# Mutational analysis of a nanobody designed against a MurR/RpiR family regulator

The target was a MurR/RpiR family transcriptional regulator from an unclassified Rhizobium.

Target sequence, possibly a single domain: MVRAQSRLCAPKDLEAFRQMIATRLLVFPDRSERVARLALDRPEAIAFGTLQSVARECAVANTTVFRAAQAAGFDGFADFRMMFIRHVRSRHKEK

Starting nanobody, numbered sequentially along the chain: QVQLQESGGGLVQPGGSLRLSCAASGTSSRLLIVGWYRQAPGKERELVASIIRNGRTYYAESVEGRFTISRDNVKNTLYLQMNSLKPEDTAMYYCRDFFGYSWGQGTQVTVSS

Predicted structure:
Amino acid sequence: MVRAQSRLCAPKDLEAFRQMIATRLLVFPDRSERVARLALDRPEAIAFGTLQSVARECAVANTTVFRAAQAAGFDGFADFRMMFIRHVRSRHKEK
Amino acid sequence: QVQLQESGGGLVQPGGSLRLSCAASGTSSRLLIVGWYRQAPGKERELVASIIRNGRTYYAESVEGRFTISRDNVKNTLYLQMNSLKPEDTAMYYCRDFFGYSWGQGTQVTVSS
Repeated sequence: MVRAQSRLCAPKDLEAFRQMIATRLLVFPDRSERVARLALDRPEAIAFGTLQSVARECAVANTTVFRAAQAAGFDGFADFRMMFIRHVRSRHKEK
Repeated sequence: QVQLQESGGGLVQPGGSLRLSCAASGTSSRLLIVGWYRQAPGKERELVASIIRNGRTYYAESVEGRFTISRDNVKNTLYLQMNSLKPEDTAMYYCRDFFGYSWGQGTQVTVSS
């Protein structure tokens, strides 16, 4: 079931992701918060990582990483990761 | 657990400057992502600036170029340097970890002639 909620869908870029977390539009319960903190602190860890490597770094279960991606509005880790890949590429391109 | 306390607000004239402080205590050392927020009367609280552990900063468009967030790791204190202040910057200012549970009392900034 979908309402006309594109404004509550997955963030378009890392800036939107940060803003949505900062304003509590995105909430990450329990240990999924660890994934969100890593993503903001070191986007490269997500961009170049795997579900397993991110889970290991955050000391959480693989399912927690998947659920963090869903909490952020993505279908799964691959889509979540793509936002960070784009961020890393844009930053390197400007240098 | 991190406890944050705001200070440094006051009354200034347009064009003036203020430096707000956010003293952190009880820090457990992990991923501290702090934002400065403000709330003017009758308006919703908004993020003004933030800084992550590695030092990267972010600013709202309304304050870009005028406000600077910084961190003193020796004092465990975060600062918001506010220059070229405008009447629309009048608000109660709060600092909070992005994932923090509650708000402090804040520090009032009033910009008027």

All structures and binding outcomes were computed, and none was tested by experiment.

## 1. F99L

The CDR3 mutation F99L made predicted binding much weaker. In the starting design, which served as the first template, F99 packed against target residues I21, E33, A36, R37 and L40. With leucine, the nanobody could not be placed reliably. Leucine is hydrophobic but smaller and branched, so the site probably needed the broad, flat ring. The template was retained.

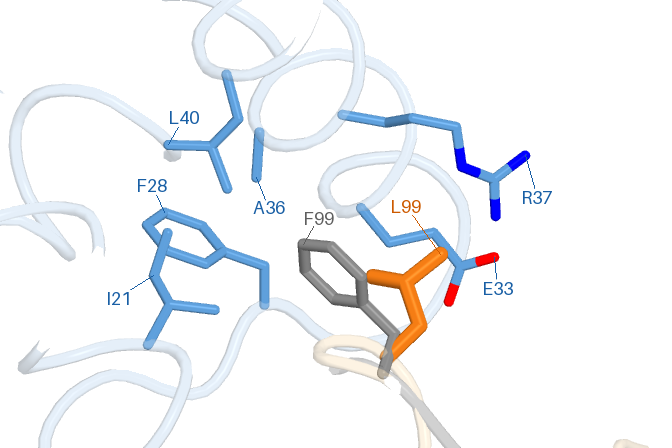
F99L near target I21, A36, R37 and L40, with the old side chain in gray, the new one in orange and target residues in blue. Each close-up shows one of several predicted models, with close polar atoms joined by dashes; the text counts only contacts that most of the models share.

## 2. R56S

Predicted binding was essentially unchanged by R56S in CDR2. The arginine had lain near the similarly charged target R91, whereas serine made no lasting contact. Elsewhere, binder I33 gained packing against target R37, and binder R53 a backbone hydrogen bond with target D41. Any relief of repulsion apparently mattered little, and the mutation was not adopted.

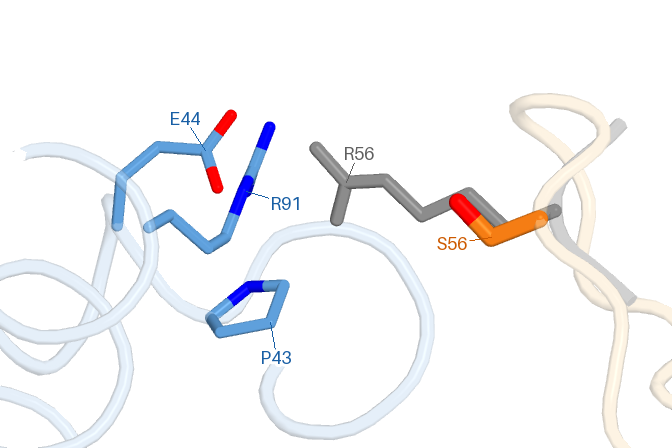
R56S with target P43, E44 and R91.

## 3. F99N

With F99N, predicted binding was far weaker. No dependable binding mode emerged once the ring lying against target I21, A36 and L40 was gone. A small polar amide is presumably ill suited to covering these nonpolar side chains. Phenylalanine was kept.

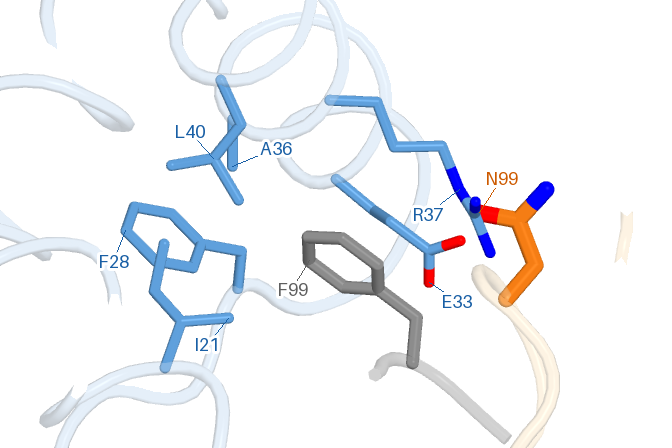
F99N overlaid on the template pose, near target I21, A36, R37 and L40.

## 4. R30E/I33E/F99N

The variant R30E/I33E/F99N showed much weaker predicted binding and was discarded. Its position on the target was uncertain. In CDR1, R30 had made no persistent contact, while I33 had rested against target L40, an unlikely partner for glutamate. Because F99N alone had already caused a large loss, the effect of the glutamates could not be judged.

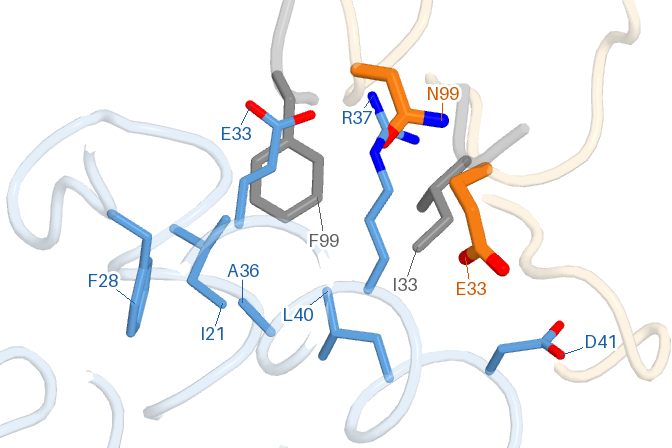
F99N and I33E overlaid on the template pose, near target I21, R37, L40 and D41.

## 5. I52L

Predicted binding became stronger with I52L in CDR2. Isoleucine had packed against target D41, whereas leucine only grazed target L40 and D41. The gains lay nearby: binder I33 and R53 now packed against target R37, and R53 formed a backbone hydrogen bond with D41. Moving the side-chain branch may have let the loops settle better, although R56S had produced some of the same contacts without benefit. This variant became the template.

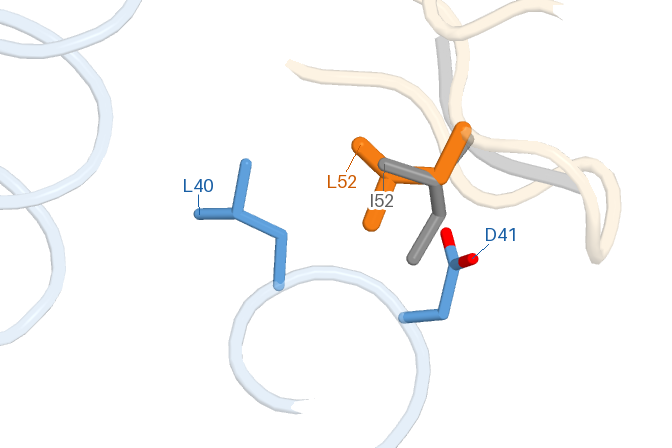
I52L beside target L40 and D41.

## 6. D97Y/F99Y

The CDR3 pair D97Y/F99Y left predicted binding far weaker. In the template, D97 formed a salt bridge with target R37, and F99 supplemented its packing with a backbone hydrogen bond to target R24. The variant could not be positioned with any certainty. Losing the charge pair or placing a hydroxyl against nonpolar surface could each have been responsible. Neither mutation was kept.

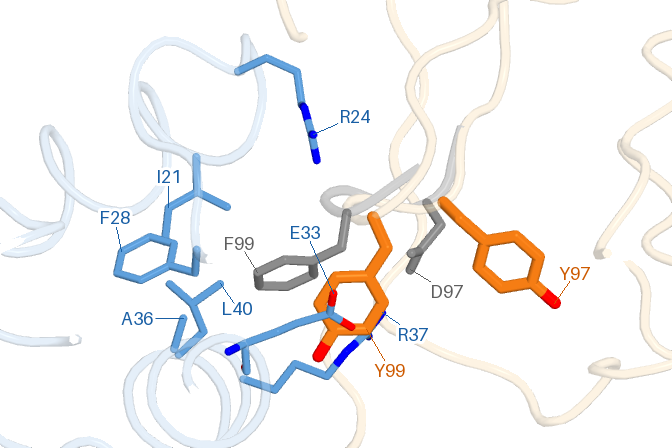
F99Y and D97Y overlaid on the template pose, near target I21, R24, R37 and L40.

## 7. I33F/N54R/Y58W

Combining I33F/N54R/Y58W gave stronger predicted binding. The nanobody shifted on the target. Where I33 had contacted target R37 and L40, F33 reached target R18, I21, A22 and L40, plausibly extending the nonpolar surface covered by F99. In CDR2, R54 preserved the hydrogen bond that asparagine had made to the target D41 backbone. Y58 had packed against target R18, whereas W58 lay against target Q19 and hydrogen-bonded to target E15.

Binder L32 also gained packing against target R37 and D41, as did binder L52 against R18. Binder Y37 stopped packing against A22, and R53 lost its contacts with R37 and D41. No mutation could be credited individually, and all were carried into the new template.

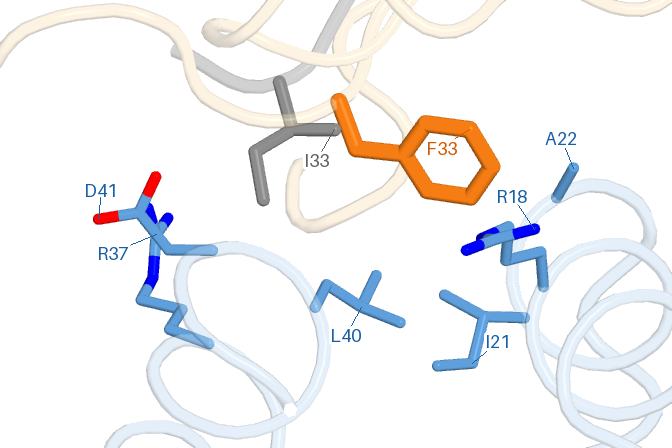
I33F among target R18, I21, A22, R37 and L40.

## 8. F33D/F99Y

Predicted binding was considerably weaker for F33D/F99Y. D33 formed a salt bridge with target R37 but gave up the ring's packing along target R18, I21, A22 and L40. Y99 kept most of the phenylalanine contacts, though not L40. As the nanobody moved, its L32 and R54 lost target D41, and its L52 lost R18. The charge pair seemingly could not replace the nonpolar packing, and the template stood.

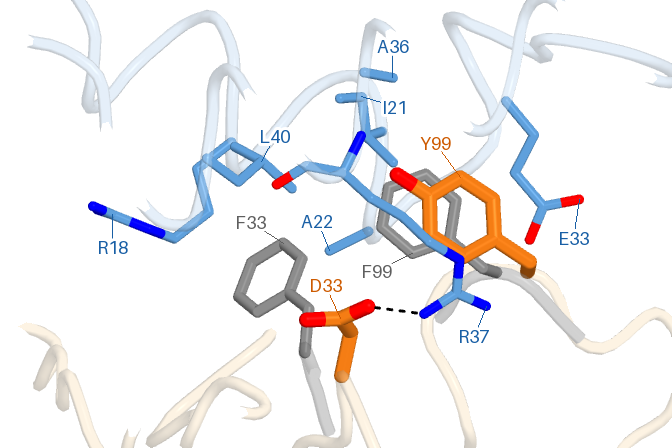
F99Y and F33D with target R18, I21, A22, R37 and L40.

## 9. R96I/Y101G

R96I/Y101G, in CDR3, had no appreciable effect on predicted binding. Isoleucine removed a positive charge near target R24 and made no stable contact. Glycine removed the ring that had packed against the same arginine, leaving only a marginal contact. Either both positions mattered little or reduced repulsion offset the lost packing. The pair was not retained.

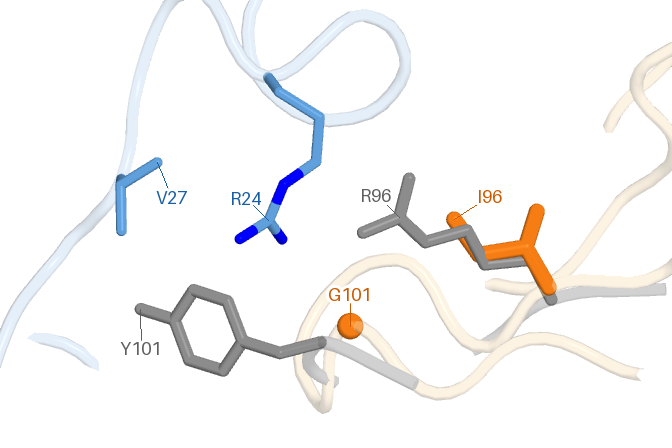
Y101G and R96I near target R24 and V27.

## 10. R54D/F98M

Much weaker predicted binding followed R54D/F98M. D54 lost the hydrogen bond to the target D41 backbone, while M98 packed against target A22 as phenylalanine had. The nanobody shifted, separating binder L32 from target R37 and D41, and binder F33 from target R18. New contacts from binder F33, Y37 and S50 to target D41, A22 and R18, respectively, did not compensate. Repulsion between D54 and target D41 was a plausible cause, though methionine may have contributed. Both mutations were dropped.

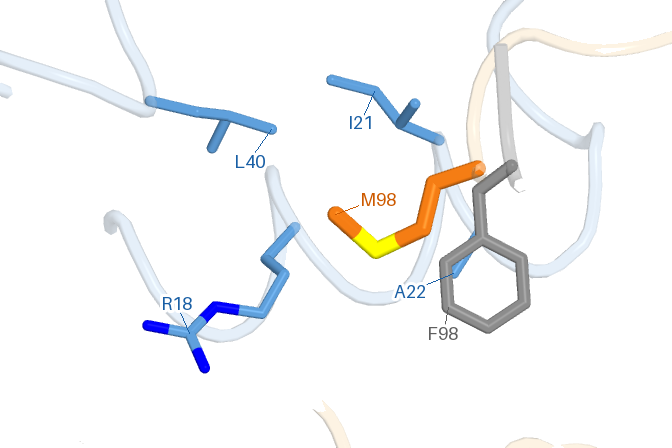
F98M with target R18, I21, A22 and L40.

## 11. F33S/F99L/G100P

For F33S/F99L/G100P, predicted binding was far weaker than for the template, which was kept. No reliable complex was obtained. The variant lacked both rings that had covered target I21 and L40, and proline would have constrained CDR3 where glycine had lightly touched target R24. Given its earlier effect, F99L alone might have accounted for the loss.

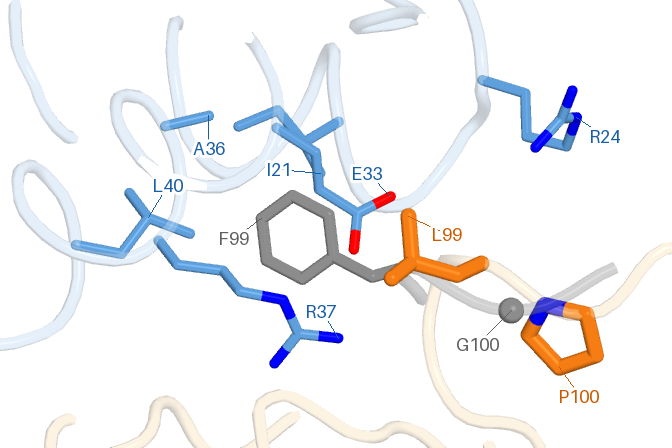
F99L and G100P overlaid on the template pose, near target I21, R24, R37 and L40.

## 12. W58L

The single mutation W58L made predicted binding much weaker. Leucine still packed against target Q19 but could not donate the indole's hydrogen bond to target E15. Binder L32 lost target R37 and D41, and binder F33 exchanged target R18 for R37, while binder D97 regained its salt bridge with R37. A large aromatic residue able to donate a hydrogen bond may have helped to orient the nanobody. Tryptophan was retained.

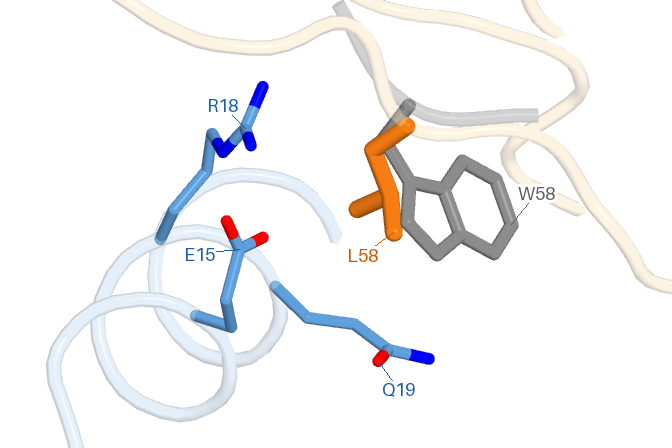
W58L beside target E15, R18 and Q19.

## 13. R30G/R96K

The variant R30G/R96K had stronger predicted binding and replaced the template. R30 had only brushed target R37, and R96 had sat near target R24. Neither new residue contacted the target consistently. Less crowding of positive charges may have helped, but lysine is itself positive, and removing R96 in variant 9 had brought no net gain. The contacts therefore did not fully explain the result or identify the responsible mutation.

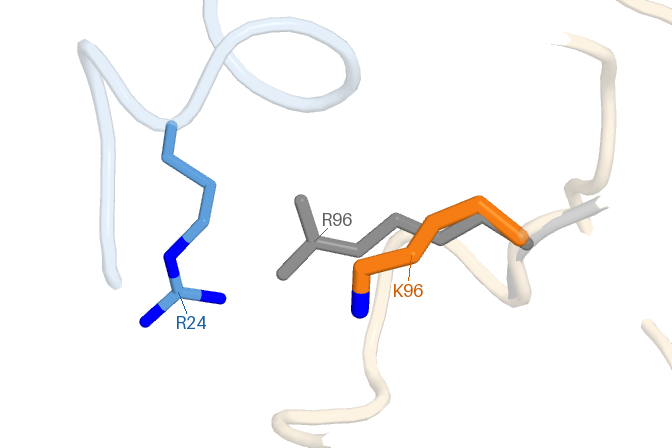
R96K near target R24.

## 14. F33L/R54D/W58Y

Predicted binding was substantially weaker with F33L/R54D/W58Y. The variant had no well-defined placement. It reduced the side chain spanning target R18, I21, A22 and L40, put an acid where R54 had bonded to the target D41 backbone, and shrank the ring against target Q19. Earlier templates had tolerated an aliphatic residue at binder position 33 and tyrosine at 58, which cast suspicion on R54D without isolating it. None was adopted.

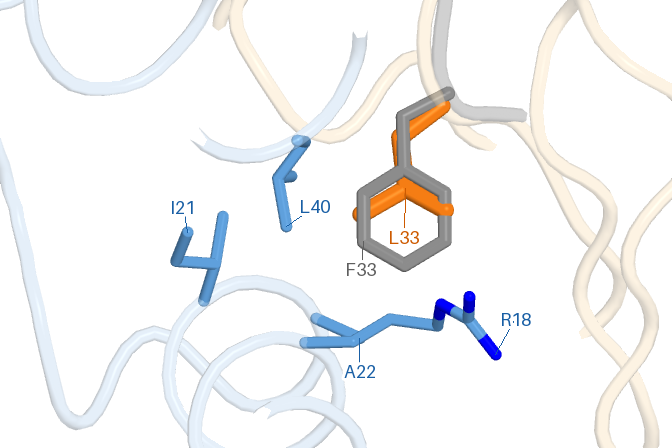
F33L with target R18, I21, A22 and L40.

## 15. F98H

F98H weakened predicted binding. Histidine maintained the packing against target A22 and added a backbone hydrogen bond with target R24, so no lost contact explained the decline. The smaller, more polar ring may have been a poorer partner for the alanine methyl group. F98 stayed in the template.

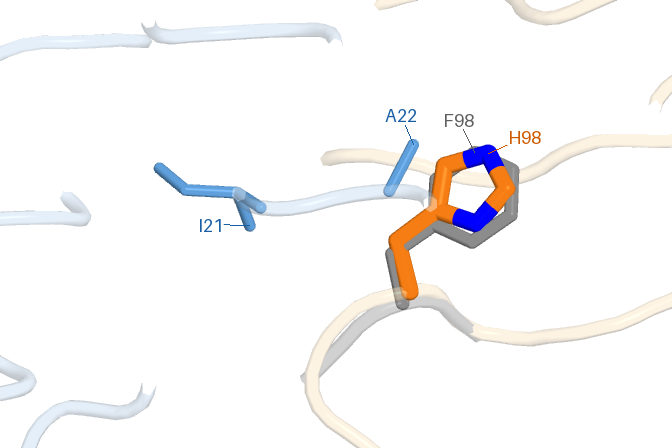
F98H beside target I21 and A22.

## 16. R56K

Introducing R56K left predicted binding about the same. In this template, R56 packed against target R18 despite their shared positive charge. Lysine remained nearby but no longer packed against it. Together with R56S, this suggested that the position contributed little, and the template was not changed.

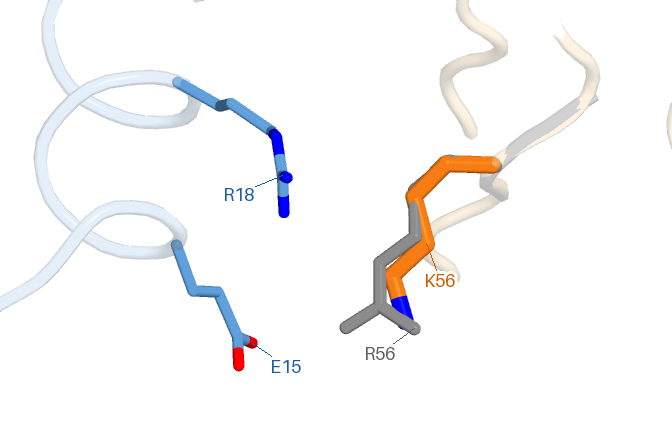
R56K near target E15 and R18.

## 17. L52Y

With L52Y, predicted binding became far weaker. Leucine had fitted against target R18 and L40, whereas the tyrosine variant found no convincing binding mode. Since isoleucine and leucine had both been accommodated, the rigid phenol was probably too bulky for this space. Leucine was kept.

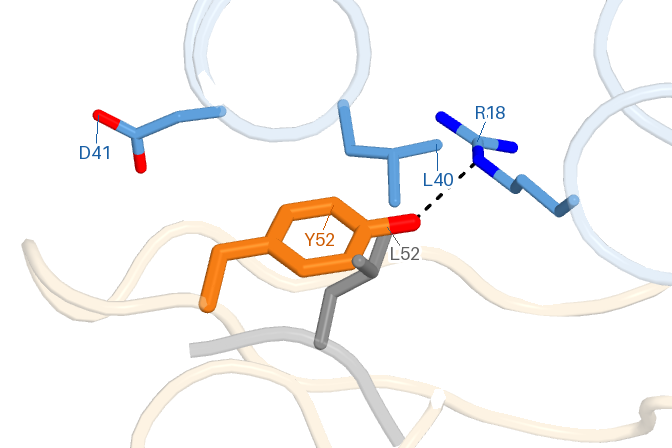
L52Y with target R18, L40 and D41.

## The final design and the requirements of the target

Variant 13 was the best design overall. It carried R30G/I33F/I52L/N54R/Y58W/R96K, had a confidently modelled interface, and showed much stronger predicted binding than the starting nanobody.

Final sequence: QVQLQESGGGLVQPGGSLRLSCAASGTSSGLLFVGWYRQAPGKERELVASILRRGRTWYAESVEGRFTISRDNVKNTLYLQMNSLKPEDTAMYYCKDFFGYSWGQGTQVTVSS

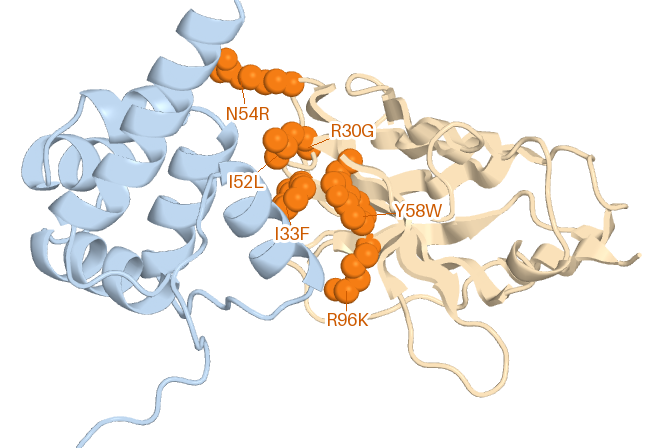
The final complex, with the target in pale blue, the binder in pale orange and side chains that differ from the start as orange spheres.

The predictions favored nonpolar coverage of the helical surface around target I21, A22, A36 and L40. Binder F99 was central, and every variant that replaced it had much weaker predicted binding. Binder F33 covered the adjoining surface, although its benefit was never isolated. At binder position 52, leucine was preferred to isoleucine and strongly to tyrosine. Phenylalanine was preferred to histidine at 98, and tryptophan to leucine at 58, against target Q19. The hydrogen bond from W58 to target E15 did not persist in the final model.

Around this core, the favored design placed positive residues near target D41, with binder R53 forming a salt bridge and R54 bonding to the backbone. Binder L32 packed against target R37 and D41, while framework residues Y37 and L47 engaged the target A22 backbone and T23, respectively. Binder position 56 tolerated substitution, as did 96 and 101 when changed together.

The predictions argued against smaller or more polar residues at binder position 99, a bulky ring at 52 and leucine at 58. Acidic residues at 33 and 54 also appeared unfavorable, although they were only tested alongside other mutations.